# Editing an antibody against a plant cysteine proteinase inhibitor

The target is a cysteine proteinase inhibitor from a flowering plant (Pentapetalae). The site spans a helix, neighbouring strands and a hydrophobic turn.

Target sequence: MAAIVGGIHESQGSENSLEIEDLARFAVQEHNTKENAVLEFVRVVKTKQQVVSGTVYYLTIEATDGGQKKLFEAKVWVKPWLNFKEVQEFKPVADV

Starting antibody Fv: VH: QVQLVQSGAEVKKPGASVKVSCKASGYTSLFSLFNWVRQAPGQGLEWMGWINHNDGSTNYAQKVQGRVTMTADTSTSTAYMDLRSLRSDDTAVYYCARMSLIIRGEFDIVWGQGTTVTVSS VL: DIVMTQTPLSLSVTPGQPASISCKSSQSLLFKKGNTVLYWYLQKPGQPPQLLIYKASNRASGVPDRFSGSGSGTDFTLKISRVEAEDVGIYYCMQTLEPPLTFGQGTKVEIK

Predicted structure:
Amino acid sequence: MAAIVGGIHESQGSENSLEIEDLARFAVQEHNTKENAVLEFVRVVKTKQQVVSGTVYYLTIEATDGGQKKLFEAKVWVKPWLNFKEVQEFKPVADV
Amino acid sequence: QVQLVQSGAEVKKPGASVKVSCKASGYTSLFSLFNWVRQAPGQGLEWMGWINHNDGSTNYAQKVQGRVTMTADTSTSTAYMDLRSLRSDDTAVYYCARMSLIIRGEFDIVWGQGTTVTVSS
Amino acid sequence: DIVMTQTPLSLSVTPGQPASISCKSSQSLLFKKGNTVLYWYLQKPGQPPQLLIYKASNRASGVPDRFSGSGSGTDFTLKISRVEAEDVGIYYCMQTLEPPLTFGQGTKVEIK
């Protein structure tokens, strides 16, 4: 392992993936359709994942709602062999 | 456009091991499963298992459970299949096939060119 | 395991005539909302399999329209409306509903 210089690093590498971004956009779109909302995706803030039958992704998403930036948490289940993705939960996060 | 390029042909004796590589050119998807499928001479296609490129989790066919290890190196976009305790009936062409969840699209699968493994005493 | 049974296993066809291949699964391949995870491949001599039909009835990009897939549940058919010399090879159906992923035994198509 290379030497560690100076501190604690955030584990945000997966947040920059095009595939993670597209999964988050899917979650926002599904939410807008289901709730008749008009959120506009901005970026993924944090990603966690869990191996199950497939993978569950826990995404912290920044999106605008009526011009204001807000944070949301989405739980998205992916099974690539089925070409399957499903938003299991989408909820706002308490404000900063 | 993703291409899968596999390592070259191998000739092995019974009891040995073989490790076949499968390198993806182009971008690597987090939602990729790298499948390994083999085909004995004159026979049909037999699924051996898959590895999830993102988290390294695997699923192996029961027939090869205990003798196979599938790994992936995300830094080189390469998947590996290591088959141990080779028997003559492991003689086959070994294919890798990448399944990926297409962004806003349908199922996509890309096959490598195949790697011939010959096990003879 | 889901067993995939193809018939016939061999087919000799006069050029320009139709061909039909059956694939039956031991259980329904329907996954949610009409997503039927049944695929057809052609393996030409000396080549890896190439995708013809995905999700039972959808032609893959670049596949000629003489190829069509149909069926649902457990019974599936691949049809070639007019067989050409380039269609020679072994046809496989495959399911991806659940591991282990399984293929039919293959149907060898030859020109008479």

Every structure and outcome here reflects a computed view of the interface rather than a lab measurement. H: and L: mark the antibody's heavy and light chains, unprefixed residues belong to the target, and numbering is sequential along each chain. Each variant is made from the incumbent, the best design so far.

1. H:Leu33 in CDR-H1 rests on Pro80 and Trp81, and H:Phe107 in CDR-H3 on Asn83. Is H:L33R/H:F107I a weaker or stronger partner? Result: far weaker, the prediction says. No reliable binding arrangement emerges, perhaps because charged arginine suits the hydrophobic turn poorly, though either edit could be responsible.

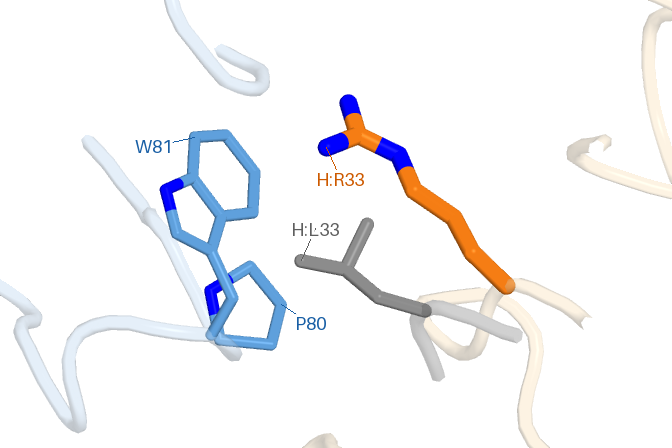
H:L33R beside Pro80 and Trp81, with the old side chain gray, the new one orange and target residues blue. These views use one predicted model apiece and draw its polar contacts as dashes; the text follows the consensus of the predictions, so the two can differ.

2. H:Phe31 in CDR-H1 contacts Glu19, Leu23 and Tyr57, while H:Ile103 in CDR-H3 meets Glu19 and Asp22. Is H:F31V/H:I103K an improvement? Result: no, a large predicted step backward. The antibody cannot be placed confidently. Valine may be too short to bridge helix and strand, and lysine offers no rescue despite the nearby acids.

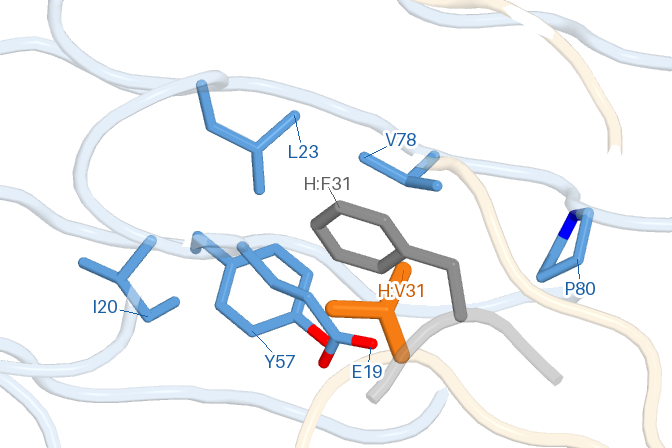
H:F31V near Glu19, Leu23 and Tyr57.

3. H:Asn52 in CDR-H2 grazes Thr55, and L:Leu97 in CDR-L3 grazes Trp81 and Leu82. Does H:N52H/L:L97A compromise binding? Result: yes, predicted binding suffers. Both positions still make only faint contact, and H:Ile103 gains Leu23 and Lys85, so the contacts do not explain the loss.

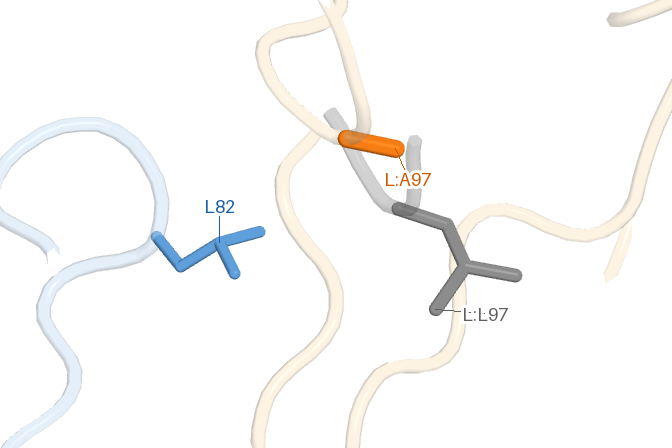
L:L97A beside Leu82.

4. H:Ser29 in CDR-H1 just reaches Glu19. True or false: H:S29N binds less tightly than the incumbent? Result: false; it is predicted to bind more tightly and becomes the incumbent. Asparagine still only brushes Glu19, but H:Leu101 gains Pro80, and H:Ile103 gains Leu23 and Lys85. The benefit may be indirect, through how the loops settle.

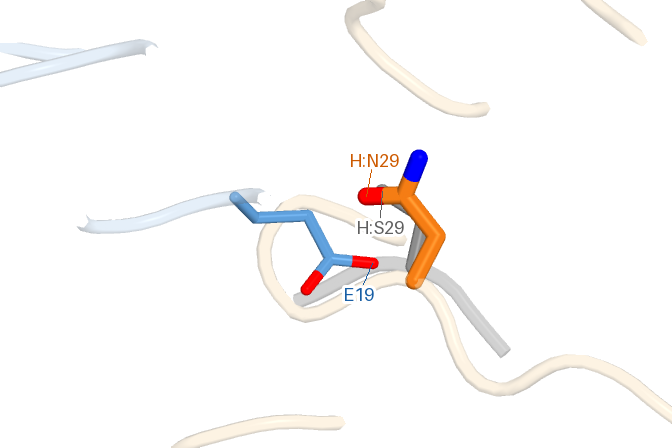
H:S29N beside Glu19.

5. H:Ser57 in CDR-H2 lightly touches Val51. Would H:S57L be a step backward? Result: yes, modelled binding worsens. Leucine does pack against Val51, a seemingly good hydrophobic match that leaves the decline unexplained.

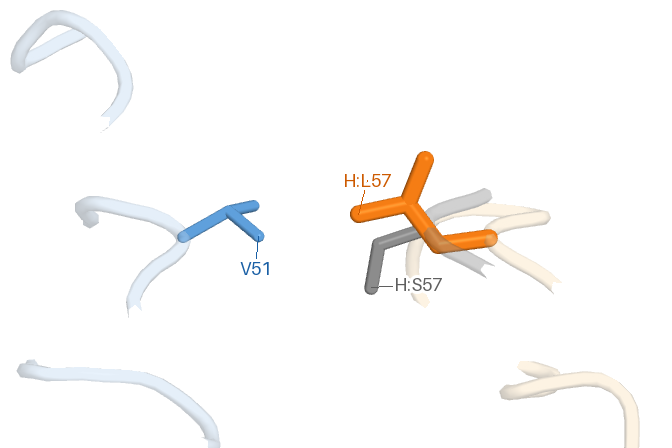
H:S57L beside Val51.

6. H:Asp55 in CDR-H2 lies against Val51. Is H:D55R a weaker or stronger partner? Result: much weaker, by prediction. No convincing complex forms, suggesting that arginine's length or positive charge is unwelcome against these strands.

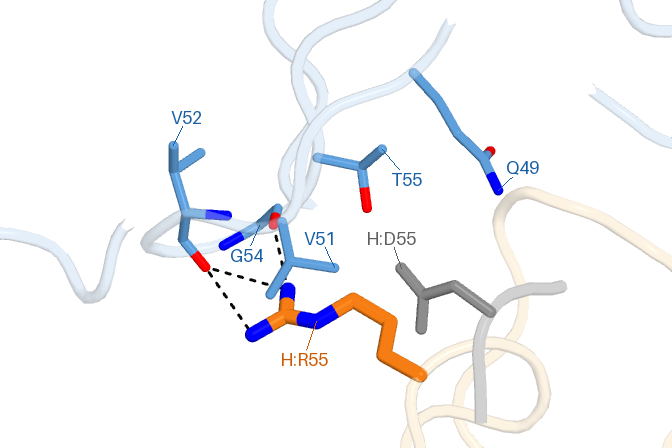
H:D55R near Gln49, Val51 and Thr55.

7. H:Ser32 in CDR-H1 has no consistent target contact, while H:Phe107 leans on Asn83. Is H:S32A/H:F107Y an improvement? Result: no, a predicted step backward. Neither new residue holds a contact. Despite gains elsewhere, CDR-H3 loses packing on Pro80, Leu23 and Lys85, so the loop may be sitting less favorably.

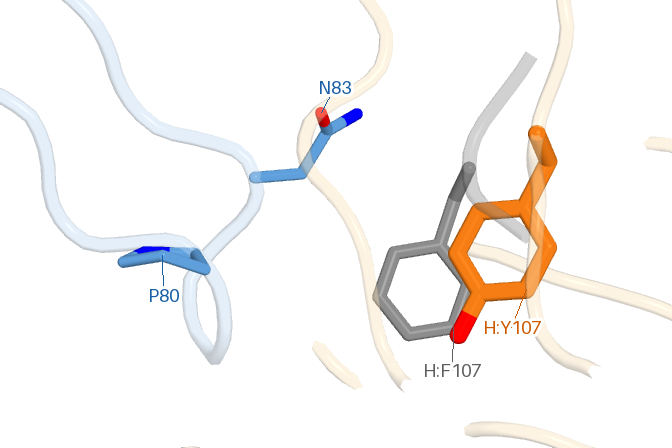
H:F107Y near Pro80 and Asn83.

8. H:Leu33 covers Pro80 and Trp81, and H:Asp55 meets Val51. Does H:L33I/H:D55N compromise binding? Result: it doesn't; predicted binding strengthens, and both edits are kept. Isoleucine retains Pro80, while asparagine retains Val51 and adds a hydrogen bond to Thr55. A neutral amide can donate hydrogen bonds as well as accept them, which may help, although this variant cannot separate the edits.

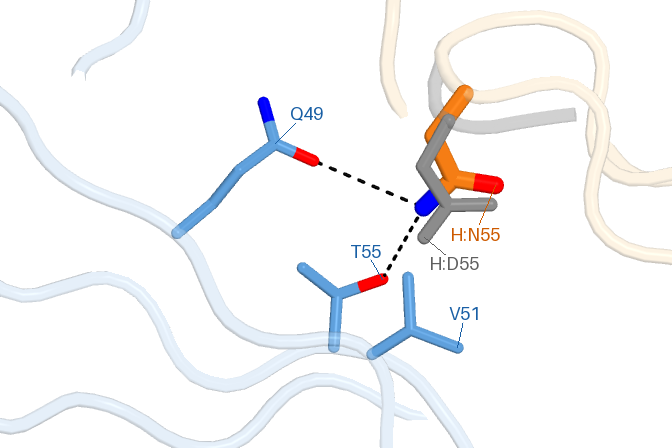
H:D55N near Gln49, Val51 and Thr55.

9. H:Ile103 now sits against Asp22, Leu23 and Lys85, and L:Leu97 skims Trp81 and Leu82. True or false: H:I103D/L:L97F binds less tightly? Result: true, far less tightly in the prediction. The antibody shifts, aspartate only grazes Asn83, and phenylalanine stays peripheral. Putting a negative charge beside an acidic helix is a plausible cause.

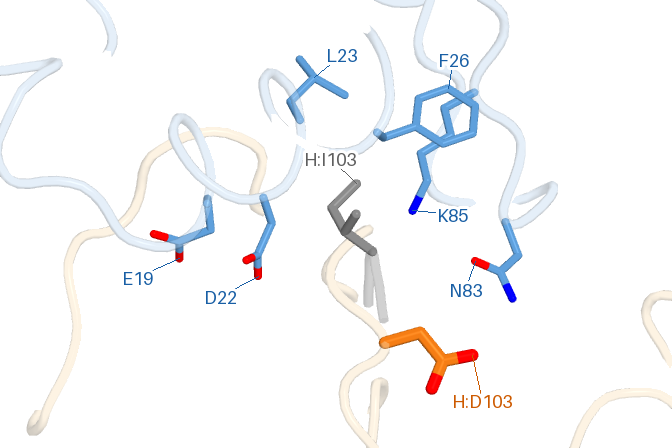
H:I103D near Asp22, Leu23, Asn83 and Lys85.

10. H:Arg104 in CDR-H3 forms a salt bridge with Asp22, and L:Thr96 in CDR-L3 hydrogen-bonds to Trp81's backbone. Would H:R104S/L:T96I be a step backward? Result: yes, computed binding worsens. Isoleucine bonds to Trp81 through its own backbone and touches Leu82, but serine has no steady partner. Losing the salt bridge, or the hydrogen bond from L:Asn35 to Leu82, may contribute.

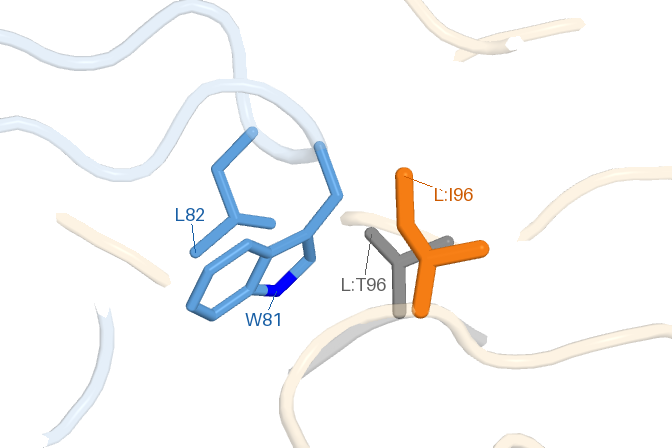
L:T96I beside Trp81 and Leu82.

11. H:Phe31 contacts Glu19, Leu23, Tyr57 and Val78, and H:Phe107 contacts Asn83. Is H:F31H/H:F107K a weaker or stronger partner? Result: far weaker, as modelled. The antibody moves, leaving histidine against Ser14, Ile20 and Tyr57 and lysine without a stable contact. The more polar ring probably suits the Leu23 and Val78 patch less well, though lysine may share the blame.

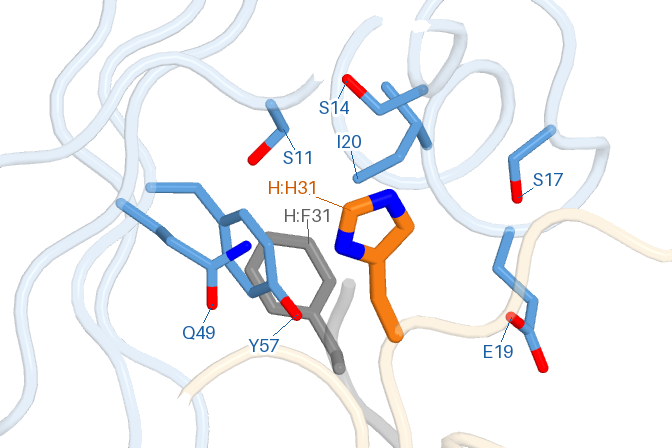
H:F31H near Ser14, Ile20 and Tyr57, with the old binder laid onto the new pose.

12. H:Leu30 in CDR-H1 rests on Ile20, and H:Phe107 on Asn83. Is H:L30I/H:F107G an improvement? Result: no, predicted binding is on par, so the incumbent stays. Isoleucine touches both Glu19 and Ile20, and glycine's backbone hydrogen-bonds to Asn83. The ring of H:Phe107 seems dispensable, at least in this pairing.

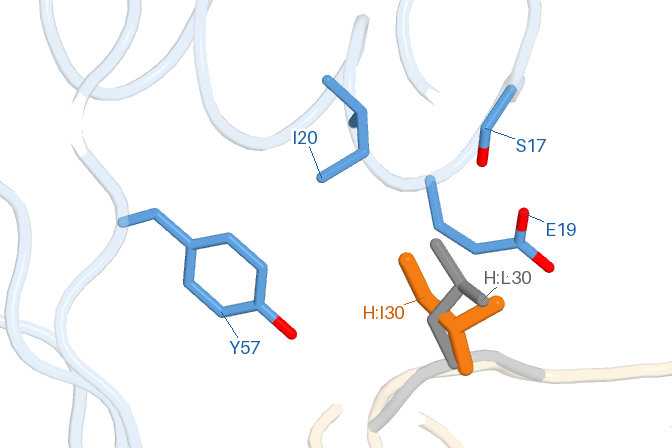
H:L30I near Glu19 and Ile20.

13. L:Val37 in CDR-L1 packs against Leu82. Does L:V37G compromise binding? Result: no, modelled binding is intact, though the edit is not kept. Glycine scarcely reaches Leu82, but L:Phe31 picks up Trp77 and Lys79, which may compensate.

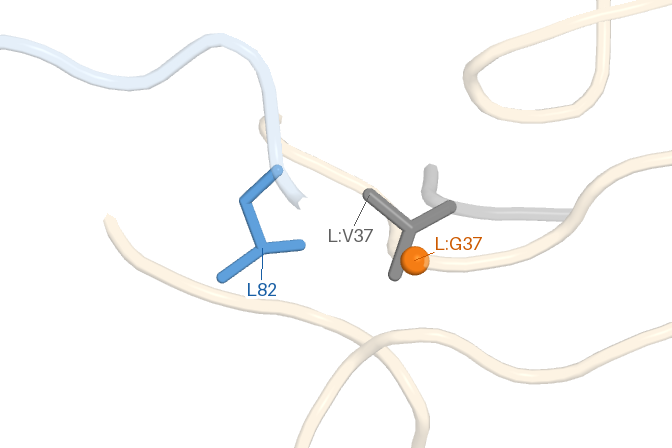
L:V37G beside Leu82.

14. H:Leu30 touches Ile20, and H:Arg104 pairs with Asp22. True or false: H:L30I/H:R104Y binds less tightly? Result: false; it is predicted to bind more tightly and becomes the incumbent. Isoleucine adds Glu19, while tyrosine lies against Asp22 and Phe26 and hydrogen-bonds to Phe26's backbone. Together they cover more of the helix, which may outweigh the lost salt bridge.

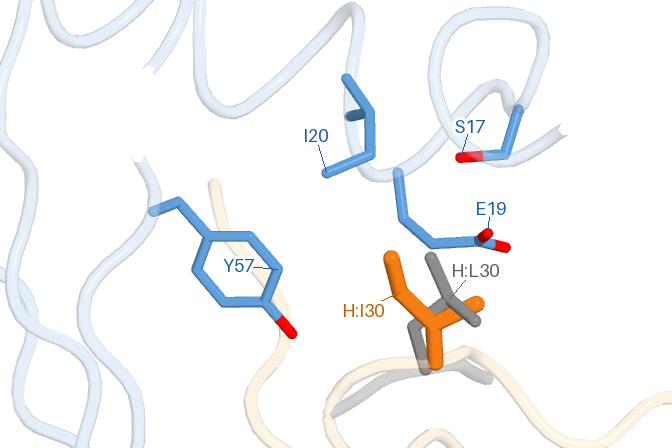
H:L30I with Ser17, Glu19, Ile20 and Tyr57.

15. In CDR-H3, H:Leu101 nestles against Val78, Pro80 and Asn83, while H:Ile102 has no regular partner. Would H:L101F/H:I102V be a step backward? Result: yes, predicted binding worsens. Phenylalanine keeps those contacts and adds Phe84 and Lys85, and valine brushes Asn83. The extra contacts do not explain the loss, though the ring might crowd the site or valine might support the loop less well.

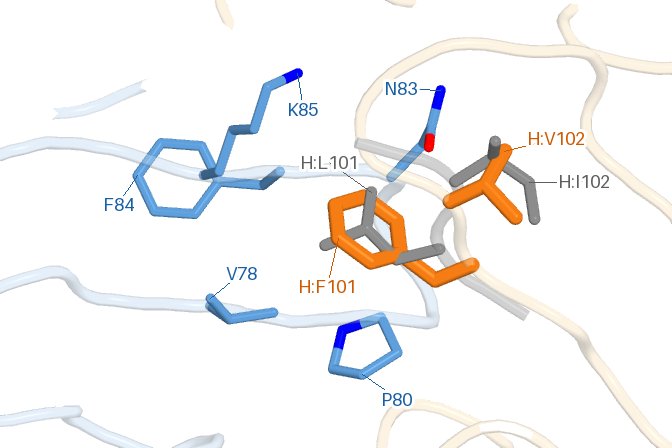
H:L101F/H:I102V near Val78, Pro80, Asn83, Phe84 and Lys85.

16. H:Gly56 in CDR-H2 makes no lasting contact, whereas H:Ile103 packs against Asp22, Leu23 and Lys85, its backbone also bonding to Lys85. Is H:G56I/H:I103L a weaker or stronger partner? Result: weaker, the prediction suggests. H:Ile56 finds no partner, leucine only grazes Glu19, and H:Tyr104 loses Phe26. The branching of H:Ile103 may help seat CDR-H3, although replacing glycine could also strain CDR-H2.

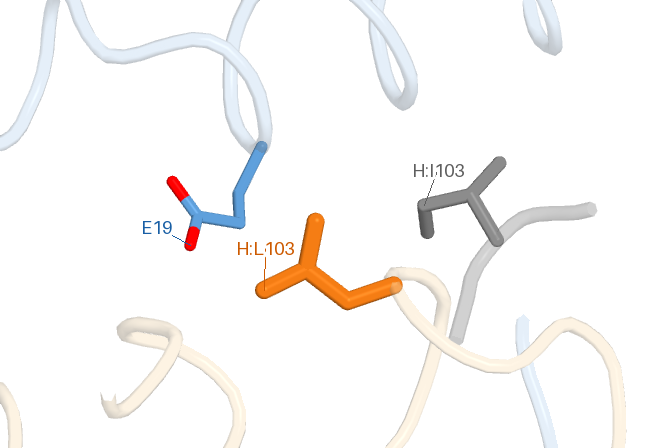
H:I103L near Glu19, with the old binder laid onto the new pose.

17. H:Trp50 in CDR-H2 meets Trp81, and H:Leu101 meets Val78, Pro80 and Asn83. Is H:W50V/H:L101G an improvement? Result: no, predicted binding falls sharply. No trustworthy pose remains, probably because shrinking both residues strips away much of the hydrophobic surface around the turn.

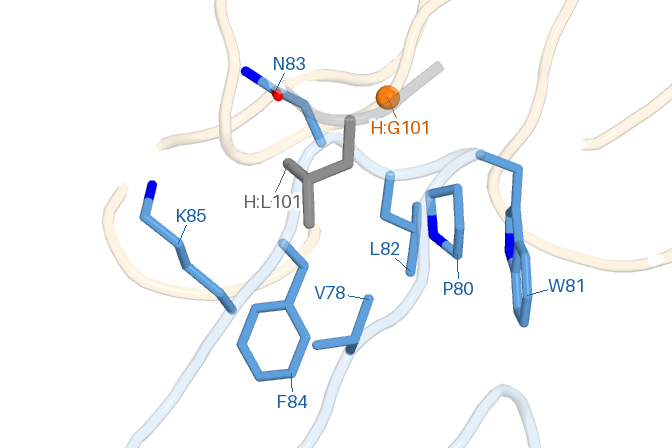
H:L101G near Val78, Pro80 and Asn83, with the variant laid onto the earlier design's pose.

18. H:Ile33 contacts Pro80 and Trp81, and H:Tyr104 contacts Asp22 and Phe26. Does the double reversion H:I33L/H:Y104R compromise binding? Result: no, computed binding is about the same, and the incumbent stays. Leucine keeps both contacts, while arginine packs only against Asp22. This cautions against crediting the earlier gains to H:Ile33 or H:Tyr104 alone.

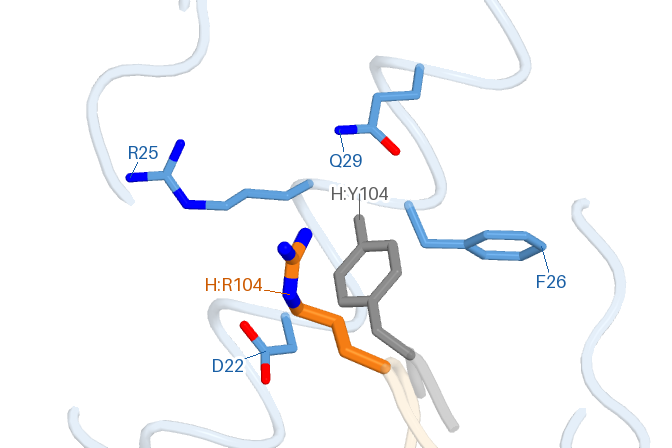
H:Y104R near Asp22, Arg25, Phe26 and Gln29.

The best design is variant 14, carrying H:S29N/H:L30I/H:L33I/H:D55N/H:R104Y. It is predicted to bind far better than the start, with moderate confidence in the modelled interface.

Final sequence: VH: QVQLVQSGAEVKKPGASVKVSCKASGYTNIFSIFNWVRQAPGQGLEWMGWINHNNGSTNYAQKVQGRVTMTADTSTSTAYMDLRSLRSDDTAVYYCARMSLIIYGEFDIVWGQGTTVTVSS VL: DIVMTQTPLSLSVTPGQPASISCKSSQSLLFKKGNTVLYWYLQKPGQPPQLLIYKASNRASGVPDRFSGSGSGTDFTLKISRVEAEDVGIYYCMQTLEPPLTFGQGTKVEIK

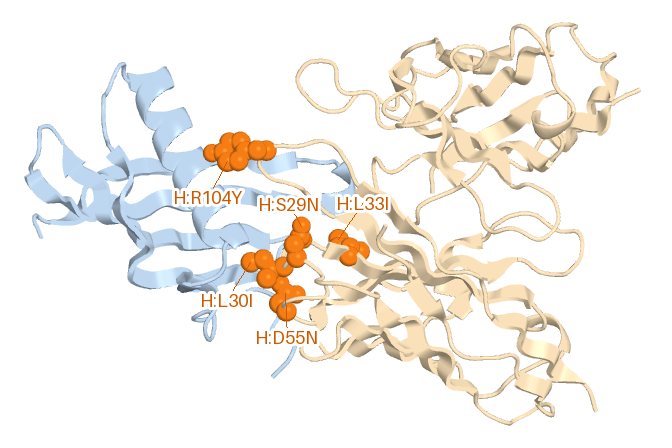
The final complex, with the target pale blue, the binder pale orange and side chains that differ from the start as orange spheres.

So what does this target want? The predictions favor hydrophobic cover around Pro80, Trp81 and Leu82, supplied by H:Trp50, H:Met99, H:Leu101, L:Phe31 and either isoleucine or leucine at H:33. Along the helix they favor aromatic H:Phe31 and branched H:Ile30 and H:Ile103, with tyrosine or arginine at H:104 to reach Asp22. Neutral amides suit two spots: H:Asn55 hydrogen-bonds to Gln49 and Thr55, and H:Asn29, beside Glu19, is the only gain traced to a single edit.

The predictions argue against arginine at H:55 and leucine at H:57. Less directly, paired edits warn against charge at H:33 or H:103, a small or polar residue at H:31, and shrinking H:Trp50 and H:Leu101 together. Added contacts alone are no guarantee of better predicted binding.